Scientist: The target is a putative membrane protein from Sphingomonas.

Target sequence: MILATSALAVSVTAVSAQTTPPIAGQSAPSFVAAASDANTYAIKASEMALSKAQRDDVKAYAKRVLDENRTLQKSLLASLRDNQRTIRTPSSALSSDRASLLSLLQKAPRGSFDNLFLTQATQVQDRAWSVYKGYAEDGTDPALKQIAIGAVQQEEQELTAGKALLPAALAGDQ

Starting binder: QGEDDYERRRRRFRREFERLRAELERKARRGSPEEAEFYREFIRSFDRADPDGMRQYLQMMAILLAQ

Backbone model:
Amino acid sequence: MILATSALAVSVTAVSAQTTPPIAGQSAPSFVAAASDANTYAIKASEMALSKAQRDDVKAYAKRVLDENRTLQKSLLASLRDNQRTIRTPSSALSSDRASLLSLLQKAPRGSFDNLFLTQATQVQDRAWSVYKGYAEDGTDPALKQIAIGAVQQEEQELTAGKALLPAALAGDQ
Amino acid sequence: QGEDDYERRRRRFRREFERLRAELERKARRGSPEEAEFYREFIRSFDRADPDGMRQYLQMMAILLAQ
Repeated sequence: MILATSALAVSVTAVSAQTTPPIAGQSAPSFVAAASDANTYAIKASEMALSKAQRDDVKAYAKRVLDENRTLQKSLLASLRDNQRTIRTPSSALSSDRASLLSLLQKAPRGSFDNLFLTQATQVQDRAWSVYKGYAEDGTDPALKQIAIGAVQQEEQELTAGKALLPAALAGDQ
Repeated sequence: QGEDDYERRRRRFRREFERLRAELERKARRGSPEEAEFYREFIRSFDRADPDGMRQYLQMMAILLAQ
């Protein structure tokens, strides 16, 4: 039996170390919904990893991600209360894509949990970067734009830290 | 055309997944009821994904098969 364990070969040009372009033209409500969904996933997945991760460095990473995303989500929601504008409070429910990832993580085989968590987390952070970077570039709501600018750096730092915890064969091109 | 490229990428990623699907199904049959549900849900999630999502599930598949 030949097991094809080749990770999909992606030639990563190290210009920005991400694979998804910034999302242009987001309305404030659309940005808030997408950002809240990503933050909520990060919180829930990290809470799970604090309980289920086997490696201490993965638990420490999860604690960092949890704390940073709780703070980010609190700032996002506070901006909706302190401004004289109408933007709907985002749903606390995850999107179907993020709910599927979390469900898979919950059911993950024990030997695979840590690397699956790191892989999912960094994949979600890469997509979240596109949301935040896009709004940082062309968003029109000043308070939300400032949140997006700070969140870009947070996502980049979390992404880099998470990838550093994956084995080289799983983190990059082969 | 962008639609042709989209569909071509979907077919390519699906072919890659199908070559490895039998191994996931074997793991499902050999595992606990919980593991079996995990692998079945993984396959369903791949089947629903767009091309960028399919690529991400293939990366996760490499983790699952490296055990």

Colleague: Every structure and binding effect here is inferred by computation, not observed.

Scientist: What are E35L, F38L and D52Y together likely to do to binding?

Colleague: Likely diminish it greatly. In the starting design, our first parent, binder F38 on helix 2 nestles against target L104, K107, A108, P109 and L116, while binder E35 and D52 only graze target P109 and R127. The mutant has no reliable modelled placement, so its contacts can't tell us which edit is responsible.

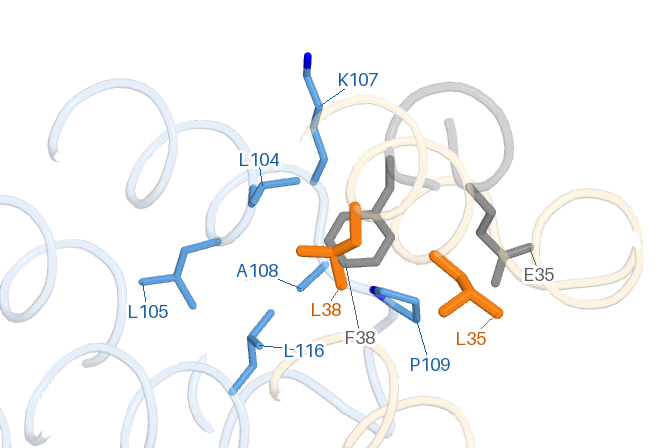
F38L and E35L overlaid on the parent's pose near target L104, K107, P109 and L116, with old side chains gray, new ones orange and target residues blue. These views use one predicted model apiece and draw its polar contacts as dashes; the text goes by what most predictions agree on, which may be fewer bonds.

Scientist: Is F38L alone a predicted improvement or a regression over the parent?

Colleague: A large regression. Leucine keeps target L104 and K107 but loses A108, P109 and L116, and binder Q56 loses a backbone hydrogen bond to target Q123. Leucine is hydrophobic too, but seems too small to replace the broad, flat ring.

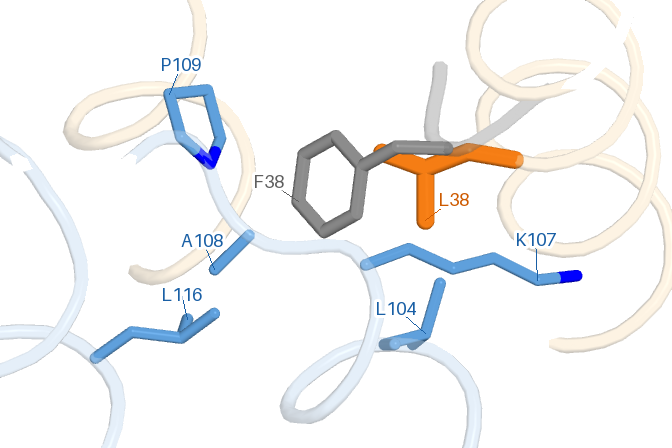
F38L with target L104, K107, A108, P109 and L116.

Scientist: Is predicted binding better after D52N, or not?

Colleague: Not better; about the same. The aspartate on binder helix 3 only brushes target R127, and the neutral asparagine has no lasting partner. That charge apparently contributes little.

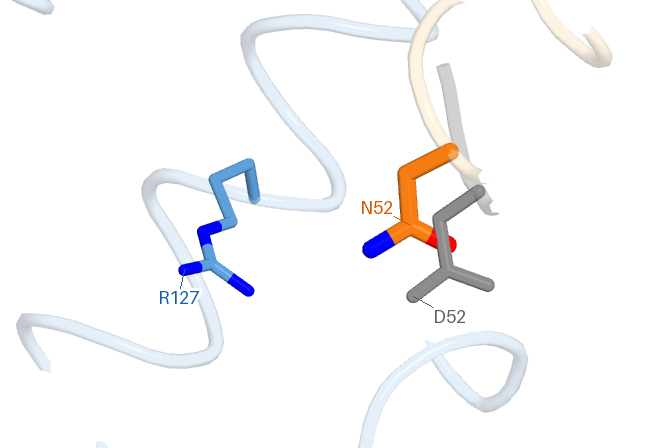
D52N with target R127.

Scientist: Give me a call on I63V: keep, cut, or indifferent?

Colleague: Keep; predicted binding improves, and this becomes the parent. On binder helix 3, isoleucine rests against target N115, L116, T119 and L170. Valine, one carbon smaller, retains all but T119. It may fit more comfortably, though the contacts alone don't explain the gain.

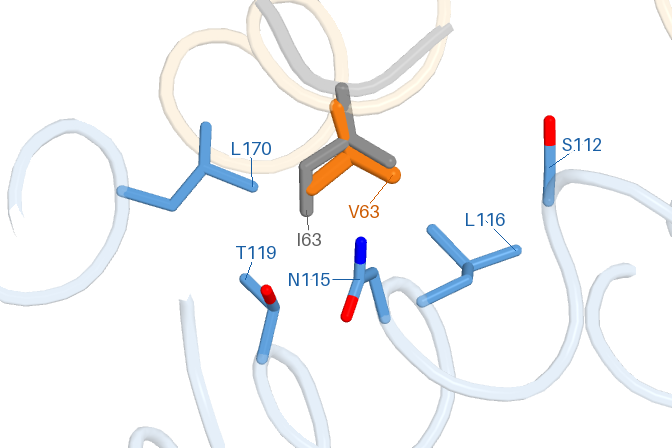
I63V with target N115, L116, T119 and L170.

Scientist: What's D52E likely to do to binding?

Colleague: Likely very little. The longer acid trades a glancing contact with target R127 for one with target T20. Like asparagine, it finds no firm partner, so the parent stays.

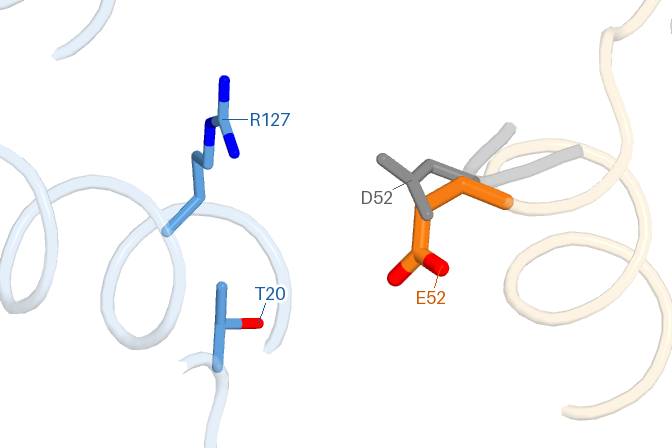
D52E with target T20 and R127.

Scientist: Do F38L, R55Q and A62L make a predicted improvement or a regression?

Colleague: A large regression. On binder helix 3, Q55 gains packing and a hydrogen bond to the backbone of target S16, where arginine had no regular contact. Binder L62 meets target V12, where alanine skimmed L170. But binder L38 again holds only target L104 and K107. That edit was very costly alone, and the additions don't rescue it.

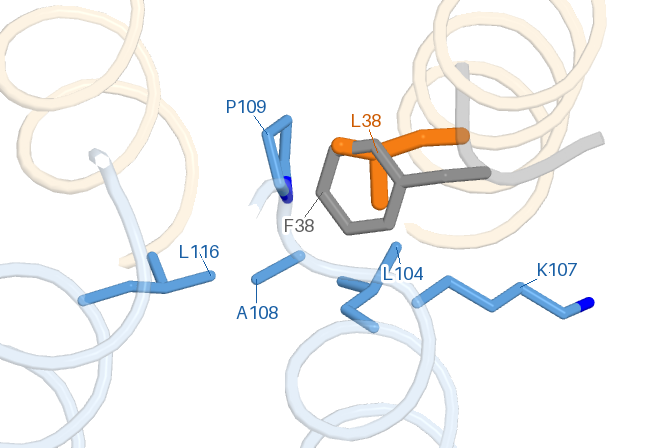
F38L beside target L104, K107, A108, P109 and L116.

Scientist: Is predicted binding better after E16R, R44A and M60Q, or not?

Colleague: Better, yes, and all three pass into the new parent. Binder positions 16 and 44, on helices 1 and 2, make no sustained target contact before or after. On binder helix 3, M60 lay against target L101, L116 and Q120. Glutamine gives up L101, keeps the others and hydrogen-bonds to target Q120 and Q123. An amide plausibly suits those polar neighbors, but no mutant separates it from the other edits.

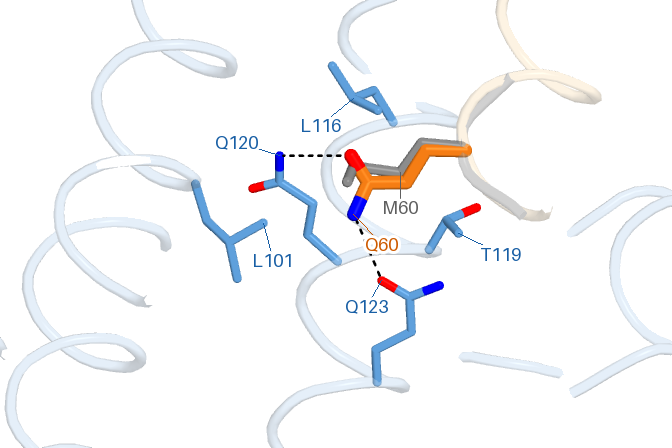
M60Q with target L101, L116, Q120 and Q123.

Scientist: Your call on G53I: keep, cut, or indifferent?

Colleague: Cut; predicted binding worsens. The glycine on binder helix 3 had no stable contact, whereas isoleucine presses on target D97. Binder Q59 gains packing with target T119 and a hydrogen bond to the backbone of L170, but binder E35 loses target P109 and binder Y57 loses target L104. Hydrophobic bulk beside an acid may be nudging the binder out of position.

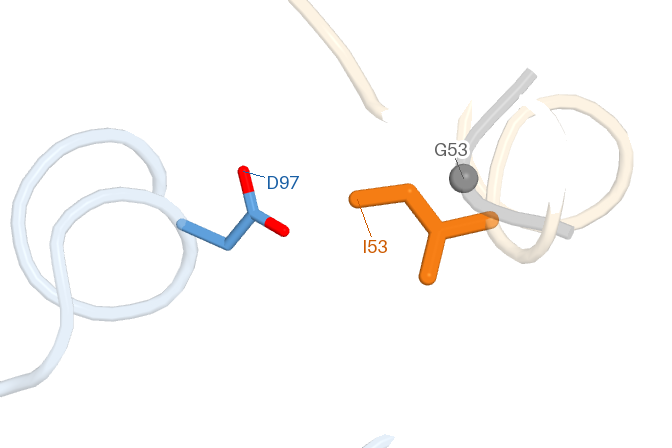
G53I with target D97.

Scientist: What are E35R, F38H and Q59R likely to do to binding?

Colleague: Likely weaken it severely. Binder R35 lies against target P109 as glutamate did. Binder H38 hydrogen-bonds to the backbone of target L104 but loses P109 and L116. Binder R59 exchanges glutamine's hydrogen bond to target Q123 for faint contacts around T119, Q123 and L170. Either the smaller, more polar ring or the lost bond could be responsible.

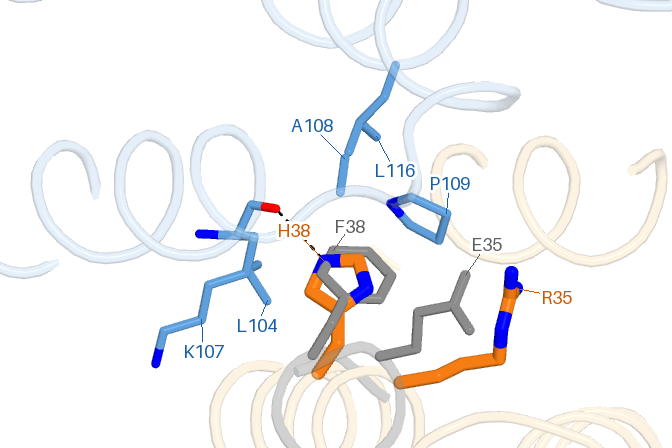
F38H and E35R with target L104, K107, A108, P109 and L116.

Scientist: Is F38Y a predicted improvement or a regression?

Colleague: A regression. Tyrosine keeps most of phenylalanine's packing and hydrogen-bonds to the backbone of target L104, but loses L116. The salt bridge from binder E37 to target K107 also goes. The added hydroxyl may keep the ring from settling into this largely nonpolar site.

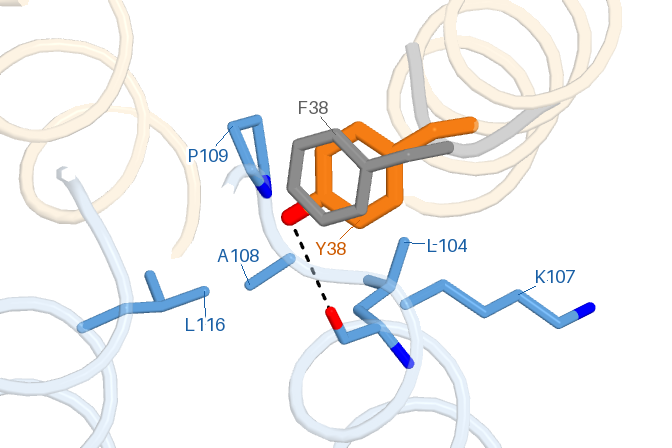
F38Y with target L104, K107, A108, P109 and L116.

Scientist: Is predicted binding better after E37R, or not?

Colleague: Not better; essentially unchanged. The glutamate on binder helix 2 leans on target K107 and forms that salt bridge, while arginine has no consistent contact. Even reversing the charge is tolerated, perhaps because binder E41 also pairs with K107 in the parent.

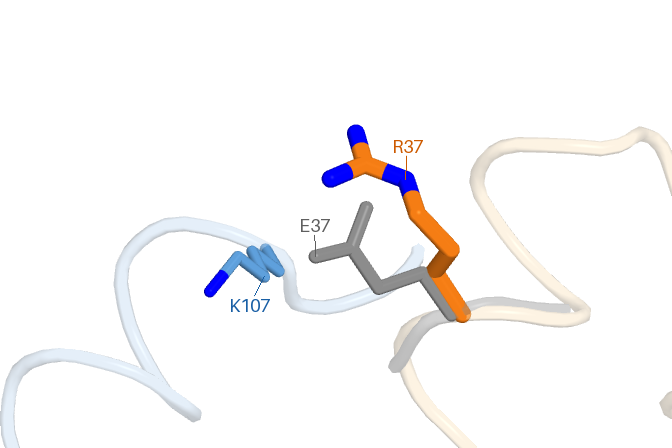
E37R with target K107.

Scientist: And F38W, E41D and Q67N: keep, cut, or indifferent?

Colleague: Cut; predicted binding falls steeply. Tryptophan retains phenylalanine's partners and hydrogen-bonds to the backbone of target L104. Shortening binder E41 costs its hydrogen bond to target S103 and salt bridge to K107, leaving a light touch on L104. At the binder's tail, N67 keeps target G111 but loses S112. Binder E35 and E37 also lose their P109 contact and K107 salt bridge, respectively. An oversized ring or a too-short acid could explain it, but neither is tested alone.

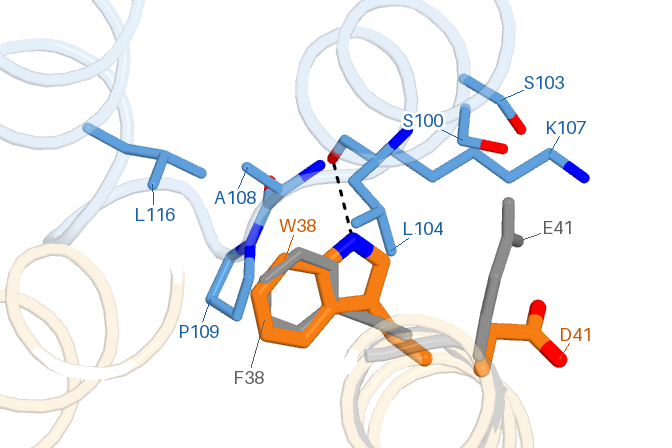
F38W and E41D with target S103, L104, K107, P109 and L116.

Scientist: What's Q67A likely to do to binding?

Colleague: Likely next to nothing. The binder's terminal glutamine rests on target G111 and S112, which alanine scarcely reaches, while binder Q59 picks up target D173. The tail's packing looks dispensable, and the parent stands.

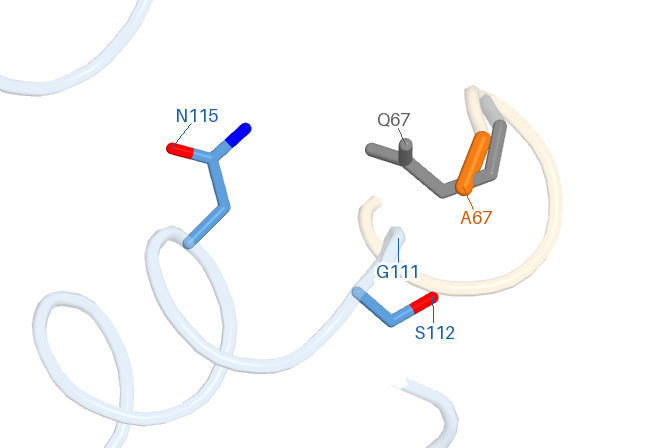
Q67A with target G111, S112 and N115.

Scientist: Are E37R, F38Y and R55Q together a predicted improvement or a regression?

Colleague: A regression. Binder R37 gives up target K107, binder Q55 drops a marginal contact with target Q174, and binder E35 leaves target P109. Binder Y38 again gains the hydrogen bond to the target's L104 backbone and loses L116. Since F38Y hurt alone and E37R didn't, tyrosine is the likeliest cause.

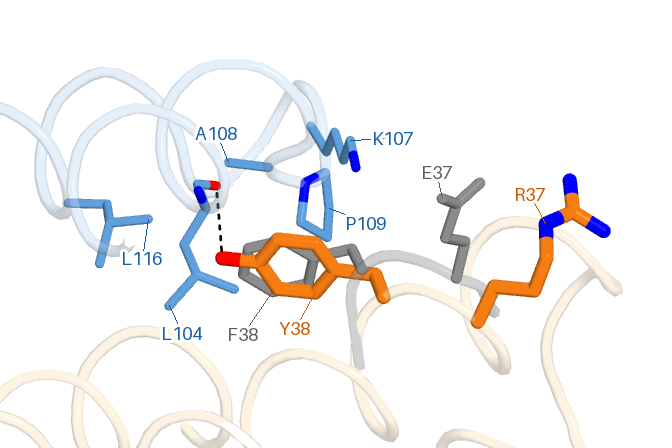
F38Y and E37R with target L104, K107, A108, P109 and L116.

Scientist: Is predicted binding better after E37A, or not?

Colleague: Not better; on par. Alanine loses both the packing and the salt bridge with target K107. Together with the arginine result, that suggests this ion pair adds little, as is common for salt bridges exposed to water.

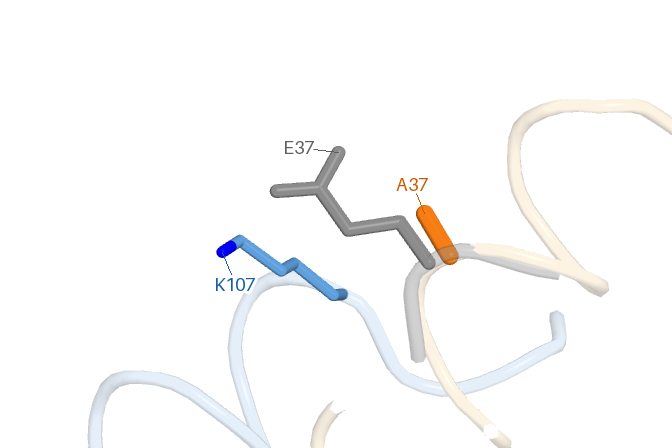
E37A with target K107.

Scientist: Which design comes out best overall?

Colleague: The one carrying I63V, E16R, R44A and M60Q. It is predicted to bind far better than the start, with a confidently modelled interface.

Final binder: QGEDDYERRRRRFRRRFERLRAELERKARRGSPEEAEFYREFIASFDRADPDGMRQYLQQMAVLLAQ

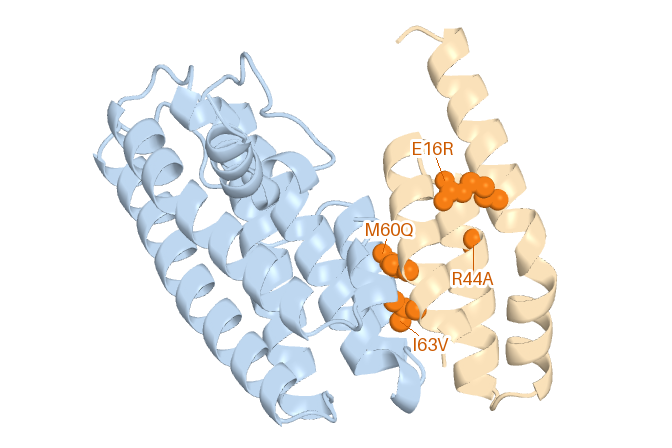
The whole final complex, with the target pale blue, the binder pale orange and side chains that differ from the start as orange spheres.

Scientist: So what does this target want from a binder?

Colleague: The predictions favor phenylalanine at binder position 38, spanning target L104, K107, A108, P109 and L116. Leucine and tyrosine each do worse alone, and histidine and tryptophan appear only in much poorer combinations. They favor compact, hydrophobic valine over isoleucine at binder 63, against target N115, L116 and L170. Glutamine at binder 60, hydrogen-bonding to target Q120 and Q123, also looks suitable, though its evidence is shared with two other edits.

Binder E41, which reaches target S103 and K107, and binder Q59, which bonds to target Q123, seem worth preserving, although both were changed only alongside F38. Binder F42 and Y57 cover target L104 but were never varied. Binder positions 37, 52 and 67 tolerate the single substitutions tried. The predictions argue against hydrophobic bulk at binder 53, and against trading the packing of F38 for an extra hydrogen bond.